Biochemist: An aspartate flanked by an arginine and an asparagine marks one end of this helical site on Schistosoma EH domain binding protein, variant 2.

The target reads: MAYEPGTALEEELLRRWFILVNKKNALIHRGFQLSIMEKEDDLKKKMKMLQDELRSILSVEDYLKTDNDRRREDLLLQDLVRLVNERDDIIQELDLHEKVLAEELELEQNAGYMSYGRRRIDKSCVLQ

The starting minibinder reads: PLSSAERALRLARALFKEAKRLKNPKIARELLRLALIFVDRAEEQAEGEGDEEAEEEVDELLEEIMKAFERLRNR

The predicted pose of the binder on its target:
């Protein structure tokens, strides 16, 4: 079968290619999303461990606390603050990623609608 | 050296300060809940020590934390 631009075969191959590209992009996005969620979950678990340790130290009566205990309290607080900020940062990363993806999808749909949809509809009407 | 009540208050204030900086309201609420645990500990210590000044500081900080919870309710 001879290849000609604008043929039904070309249009079908372009449609299949578009579908595959969209599936690939969706999988890439899902992979990034899952990666961030796993990292956030790990940080959440680490924070829980630090919170529990800090609560344990605070349960000790003050007259029983050593200078090492008080130093440990300060270090645990510093670690909690660091982890909290890291969690906040990676969720912002995910939110930004989703916003950029939504903007790309909107631009893709508008461009594809104007180019793909108009060409296909116009060609179908003319060729039919 | 800081008393036990003042120590607990310092920890609660540090957590409260960080919670106000956070952009994610779910994480901010988690940190405010932790700050409340230290406020409660500070109250116990201040009462046991008879430290009326620390008790006033506990009440003030608790009010500020509750205001922060209310502000997060709308986000």
């Amino acid at each position: 079968m001879a290849y000609e631009p604008g043929t039904a075969l070309e249009e079908e191959l372009l449609r299949r290619w578009f579908i595959l590209v969209n599936k690939k992009n969706a999988l890439i996005h899902r992979g990034f999303q899952l990666s961030i969620m796993e990292k956030e979950d790990d940080l959440k678990k680490k924070m829980k461990m630090l919170q529990d340790e800090l609560r344990s130290i605070l349960s000790v009566e003050d007259y029983l606390k050593t200078d090492n205990d008080r130093r440990r309290e300060d270090l645990l607080l510093q670690d909690l603050v660091r982890l909290v900020n890291e969690r906040d940062d990676i969720i912002q990363e995910l939110d930004l990623h989703e916003k950029v993806l939504a903007e790309e999808l909107e631009l893709e749909q508008n461009a594809g609608y104007m180019s793909y949809g108009r060409r296909r509809i116009d060609k179908s009407c003319v060729l039919q | 050296p800081l008393s036990s009540a003042e120590r607990a208050l310092r920890l609660a204030r540090a957590l409260f300060k960080e919670a106000k900086r956070l952009k994610n309201p779910k994480i901010a609420r988690e940190l405010l809940r932790l700050a409340l645990i230290f406020v409660d500990r500070a109250e116990e210590q201040a009462e046991g020590e008879g430290d009326e000044e620390a008790e006033e500081e506990v009440d003030e900080l608790l009010e500020e934390i509750m205001k922060a919870f209310e502000r997060l309710r709308n986000r």

What kind of evidence do we have?

Structural biologist: Every structure and every shift in binding is computed, and none is measured. Each variant is compared with the template, the best design so far. Substitutions are always in the binder.

Biochemist: E18 rests against target V81, and E30 forms a salt bridge with target R87. Do E18→K and E30→R help or hurt?

Structural biologist: They hurt predicted binding badly, leaving no reliable pose. An arginine facing R87 could turn attraction into repulsion, though either charge reversal may be responsible.

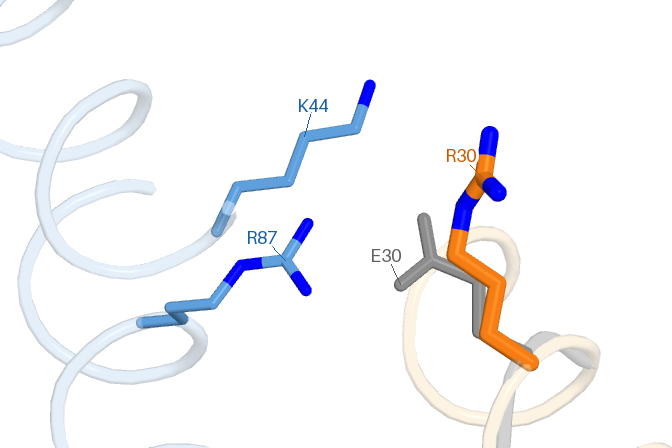
E30→R overlaid on the earlier pose near target K44 and R87, with the old side chain gray, the new orange and target residues blue. The close-ups each come from a single predicted structure, whose polar contacts are dashed; the text counts only contacts that most of the models share.

Biochemist: I27 and E30 both contact target R87. Is binding lower or higher after I27→D and E30→Q?

Structural biologist: Much lower in the prediction, with no dependable placement. Losing both nonpolar contact and a charge pair may explain it.

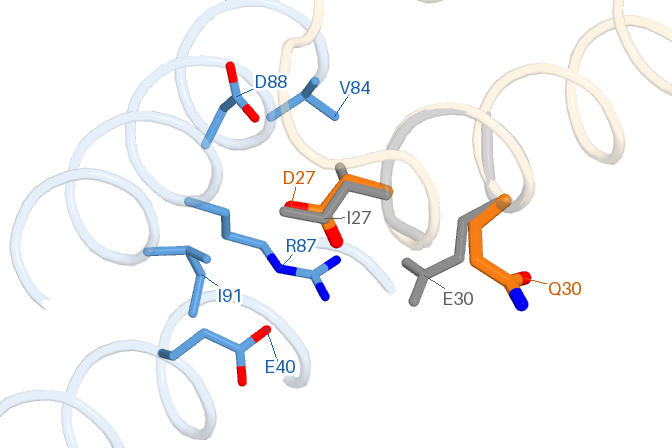
I27→D and E30→Q overlaid on the earlier pose near target V84, R87 and I91.

Biochemist: I27 leans on target R87, and L31 on target V84. Is I27→G with L31→A better, worse or the same?

Structural biologist: Far worse, as modelled, and the pose is uncertain. Trimming both side chains probably removes buried surface, and glycine can loosen a helix.

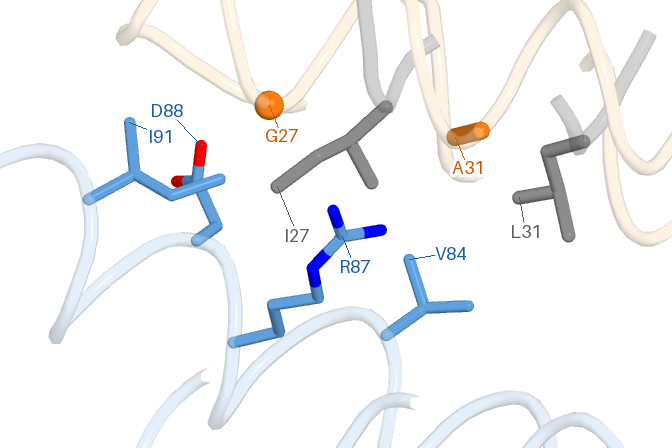
I27→G and L31→A near target V84 and R87.

Biochemist: L15 meets target L77, while loop residue L22 meets target V84 and D88. Do L15→Q and L22→Q improve complementarity?

Structural biologist: No, predicted binding worsens sharply, without a convincing complex. Polar amides presumably suit these largely greasy surfaces poorly.

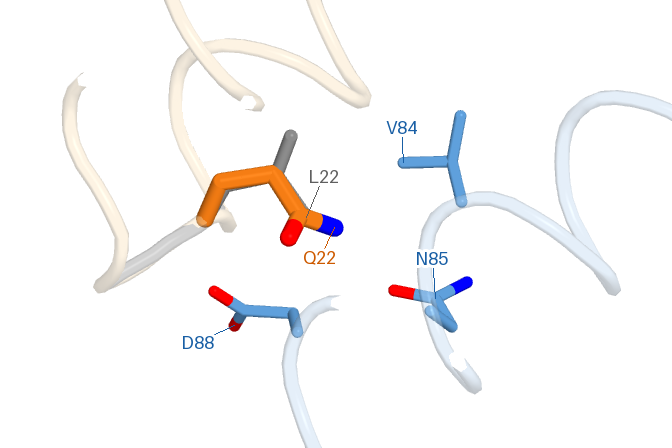
L22→Q overlaid on the earlier pose near target V84 and D88.

Biochemist: In the second helix, L34 contacts target Q51, and R41 hydrogen-bonds to target L58's backbone. What's the likely effect of L34→I and R41→Q?

Structural biologist: Likely a gain, so both enter the template. I34 keeps Q51, and Q41 bonds to target R55's backbone. Binder L11, L15 and F38 gain target L54, L80 and R55 respectively, while S4 and R7 lose some contacts. Better nonpolar packing may outweigh those losses, but neither substitution can claim it alone.

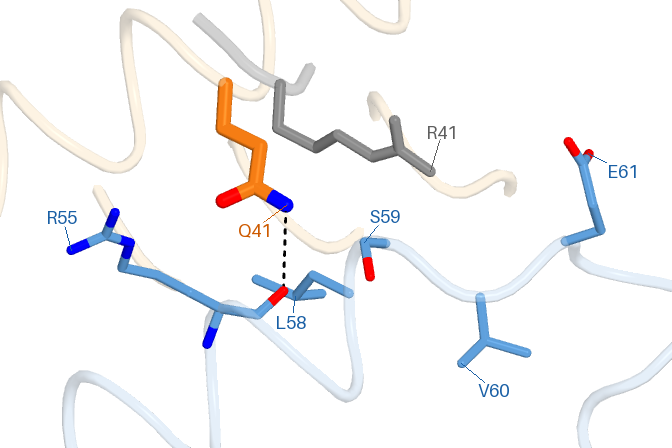
R41→Q near target R55 and L58.

Biochemist: I27 now lies against target R87 and I91. Would I regret ordering I27→S?

Structural biologist: Probably; predicted binding collapses, with no trustworthy pose. This isolates position 27, and suggests it needs nonpolar bulk to cover isoleucine and the arginine's hydrocarbon stem.

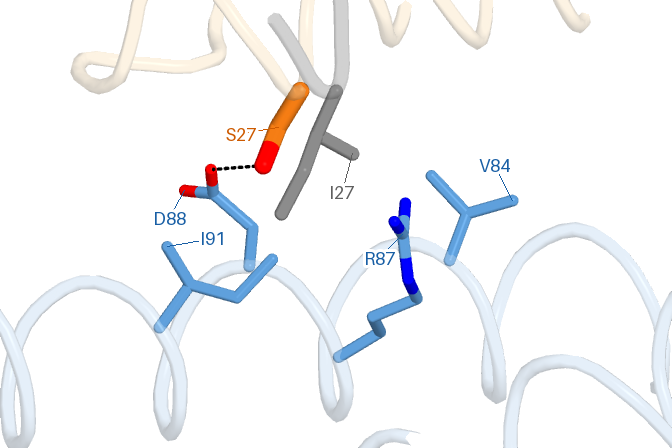
I27→S near target R87 and I91.

Biochemist: The backbones of loop residues K23 and N24 hydrogen-bond to target D88, and K23 also touches target Q92. Do K23→N and N24→K help or hurt?

Structural biologist: They hurt greatly in the model, which settles on no pose. Side chains can influence backbone shape, so the swap may disturb the turn facing D88.

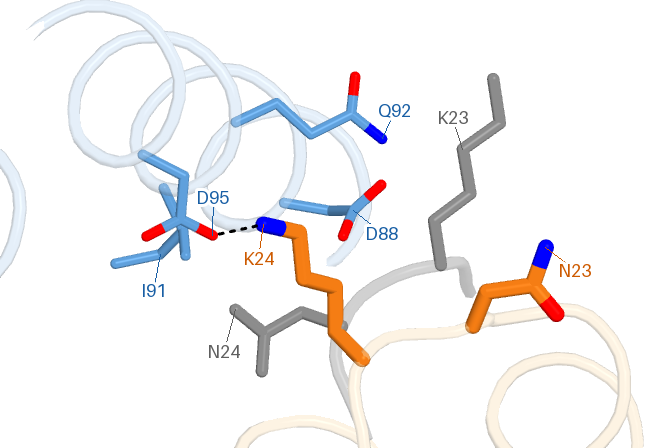
K23→N and N24→K near target D88 and Q92.

Biochemist: S4 bonds to target D62 through backbone and side chain, and A8 grazes target L58. Is binding lower or higher after S4→I and A8→R?

Structural biologist: Predicted to be far lower, with the placement unresolved. Isoleucine lacks serine's hydroxyl, and arginine may crowd the interface.

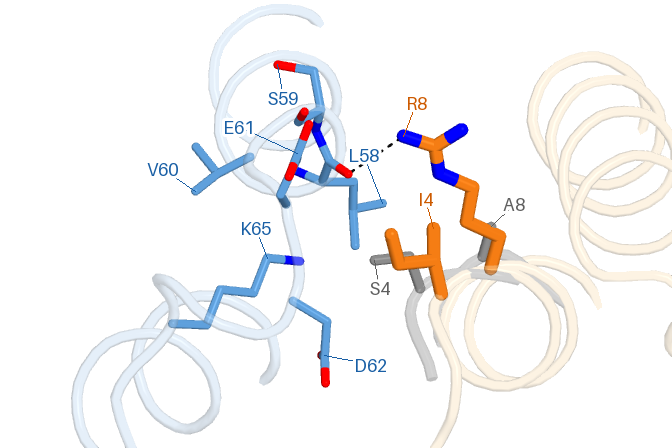
S4→I and A8→R near target L58 and D62.

Biochemist: E49 only brushes target D62. Is E49→N better, worse or the same?

Structural biologist: Better by prediction, and it joins the template. N49 makes no lasting target contact, so contacts don't explain the gain. Removing a negative charge near D62 might ease repulsion.

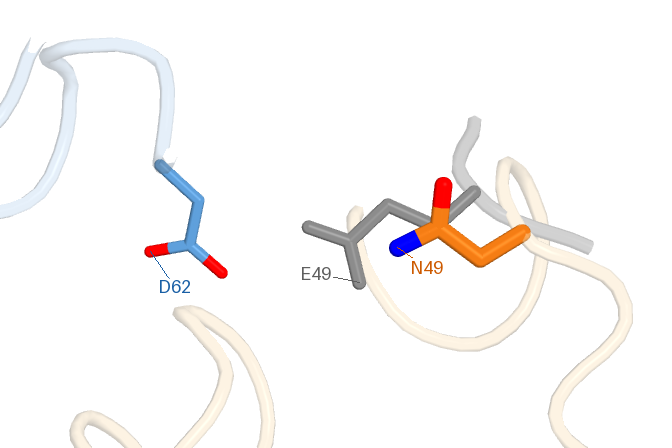
E49→N near target D62.

Biochemist: L2 skims target D62, and R21 skims target N85. Do L2→S and R21→K improve complementarity?

Structural biologist: No, computed binding is about unchanged, so the template stays. S2 remains marginal, K21 has no steady partner, and binder R10 loses its salt bridge to target D74. Both positions seem peripheral.

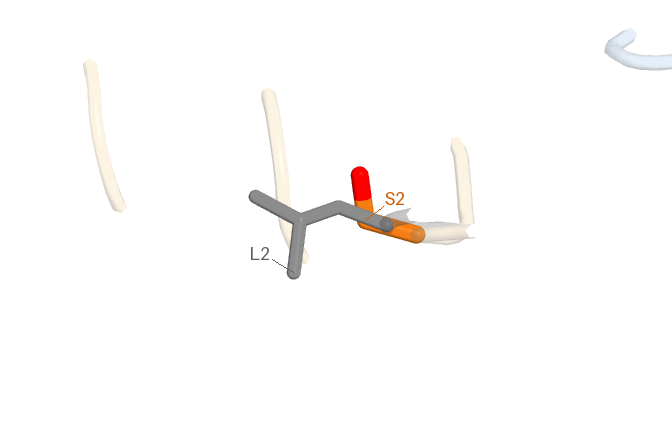
L2→S, with no target residue close enough to draw.

Biochemist: S3 hardly reaches target D62, while I27 covers target R87 and I91. What's the likely effect of S3→T with I27→S?

Structural biologist: Likely a large loss, with no credible pose. I27→S does that alone, so we learn little about threonine at 3.

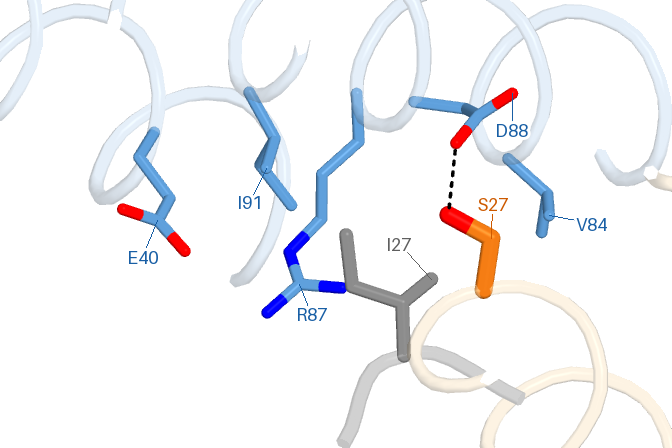
I27→S near target V84, R87 and I91.

Biochemist: L22 rests on target D88, which also bonds to N24's backbone. Would I regret ordering L22→T with N24→G?

Structural biologist: Probably; expected binding falls steeply, and the binder finds no clear position. Less bulk and more flexibility may together unsettle the loop.

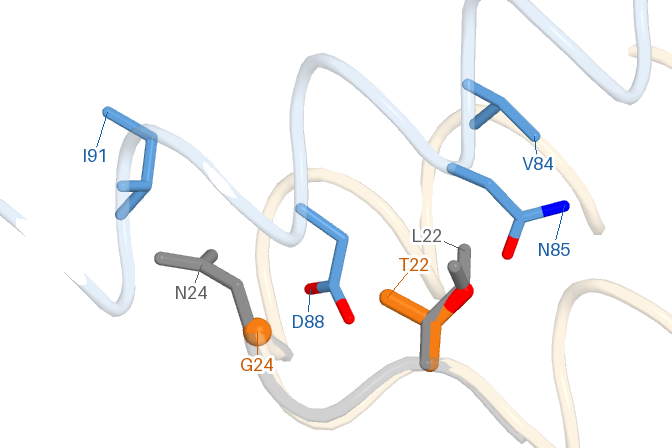
L22→T and N24→G overlaid on the earlier pose near target V84 and D88.

Biochemist: Take S4 again, with its hydrogen bonds to target D62. Does S4→Q help or hurt?

Structural biologist: It hurts predicted binding. Q4 bonds instead to the backbones of target L58, S59 and V60, and touches target E61. Binder R7 gains a salt bridge to D62, but I27 loses target I91. The new contacts apparently don't replace serine's compact fit.

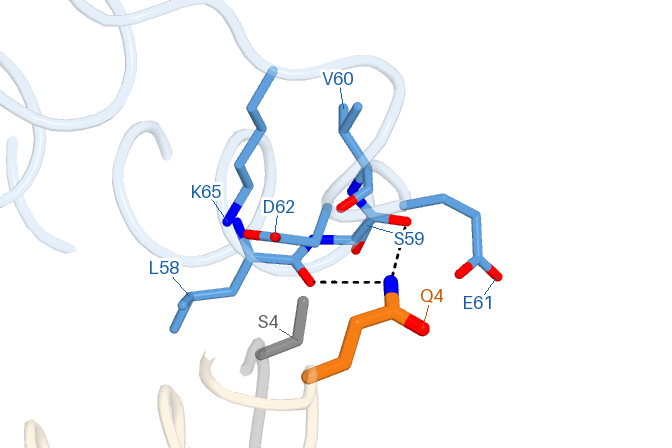
S4→Q near target L58, S59, V60 and D62.

Biochemist: N24 holds target D88 through its backbone, and Q41 lightly touches target R55, L58 and S59. Is binding lower or higher after N24→T and Q41→L?

Structural biologist: Higher in the prediction, and both carry forward. T24 keeps the backbone bond, adds hydrogen bonds to target D88 and Q92, and touches target I91, which I27 releases. L41 settles against L58. Threonine's hydroxyl and methyl seem suited to this mixed surface, though leucine may share the credit.

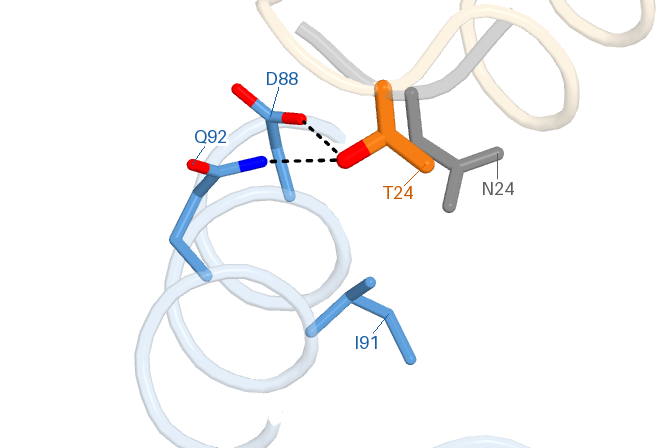
N24→T near target D88, I91 and Q92.

Biochemist: K23 contacts target D88 and Q92, and F38 spans target L54, R55 and L58. Is K23→H with F38→I better, worse or the same?

Structural biologist: About the same, as computed, so neither is kept. H23 retains its predecessor's contacts and adds hydrogen bonds to both partners. I38 keeps both leucines but loses R55. Gains and losses, here and elsewhere, may cancel.

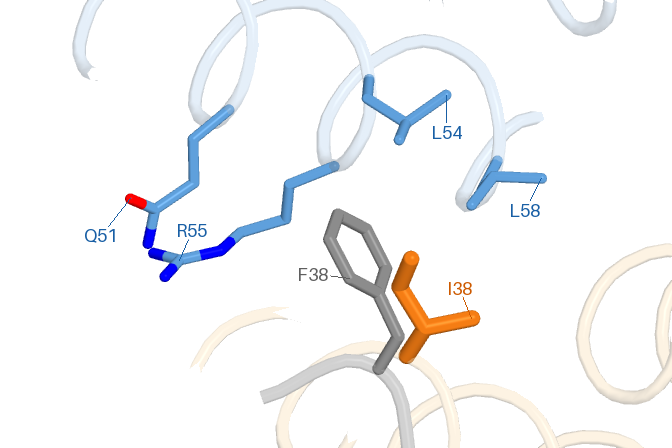
F38→I near target L54, R55 and L58.

Biochemist: With F38 still over target L54, R55 and L58, does F38→N improve complementarity?

Structural biologist: No, modelled binding worsens greatly. N38 only grazes L58, and binder I37 loses R55. R7 regains contacts with target R70 and D74, but a small polar residue probably leaves the leucine patch poorly covered.

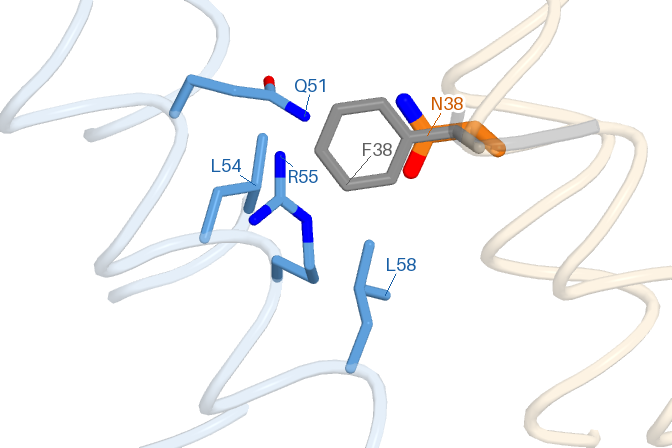
F38→N near target L54, R55 and L58.

Biochemist: F38 covers that patch, and L41 shares target L58 with it. What's the likely effect of F38→V and L41→A?

Structural biologist: Likely no real change, and the template stands. Both still contact L58, although V38 gives up L54 and R55. Since asparagine is about valine's size, nonpolar character seems to matter more than bulk at 38.

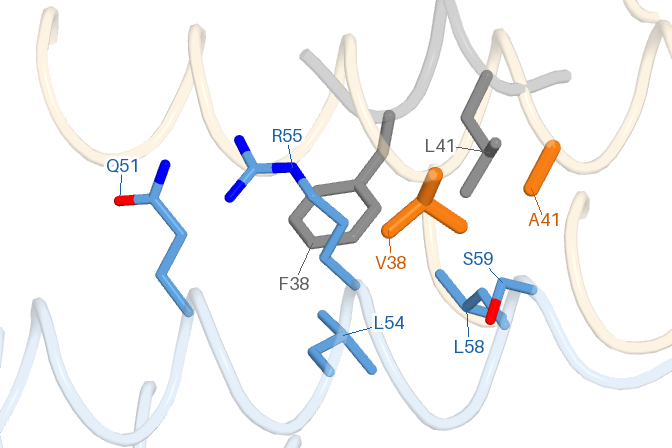
F38→V and L41→A near target L54, R55 and L58.

Biochemist: E18 touches target V81 and hydrogen-bonds to target N85, while L31 sits on target V84. Would I regret ordering E18→I with L31→Q?

Structural biologist: Probably; predicted binding gets much worse. Both keep their valine contacts, but the N85 bond disappears, as does binder K23's backbone bond to target D88. Losing those bonds or placing an amide against V84 could be responsible.

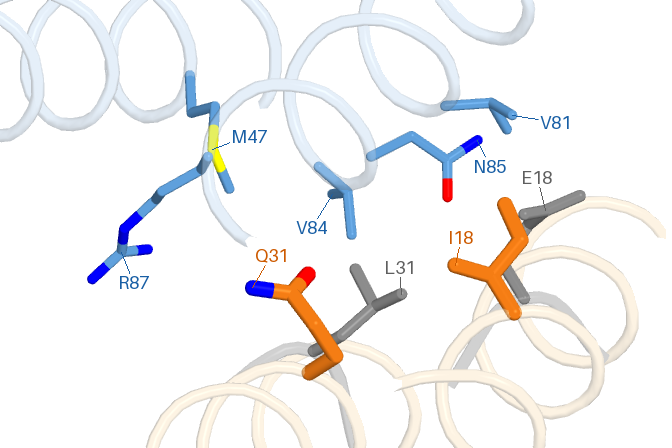
E18→I and L31→Q near target V81, V84 and N85.

Biochemist: Which design comes out best?

Structural biologist: The one carrying N24→T, L34→I, R41→L and E49→N. It has a confidently modelled interface and far better predicted binding than the start.

Its sequence is: PLSSAERALRLARALFKEAKRLKTPKIARELLRIALIFVDLAEEQAEGNGDEEAEEEVDELLEEIMKAFERLRNR

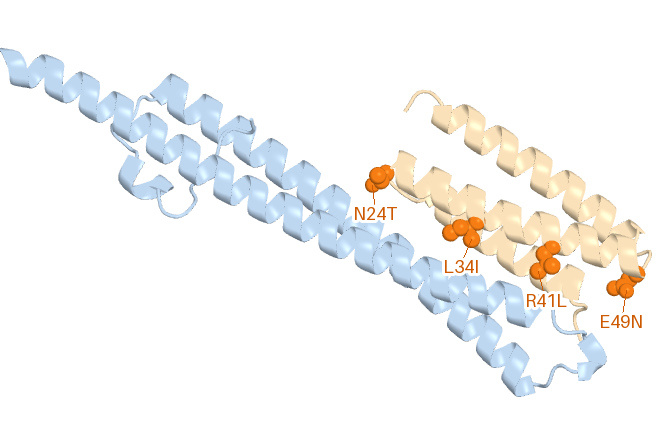
The final complex, with target pale blue, binder pale orange and side chains changed from the start as orange spheres.

Biochemist: What does this target want from a binder?

Structural biologist: The predictions favor nonpolar side chains at binder 27, against target R87, and at 38, over target L54 and L58. They also favor a small hydrogen-bonding residue at 4 for target D62, and neutral asparagine over glutamate at 49.

Less certainly, because those substitutions come in pairs, they favor leucines at 15, 22 and 31, glutamates at 18 and 30 for target N85 and R87, and threonine at 24 in a loop whose backbone faces target D88. Avoid small polar residues at 27 or 38, longer side chains at 4 and, more tentatively, charge reversals at 18 and 30 or glycine at 24.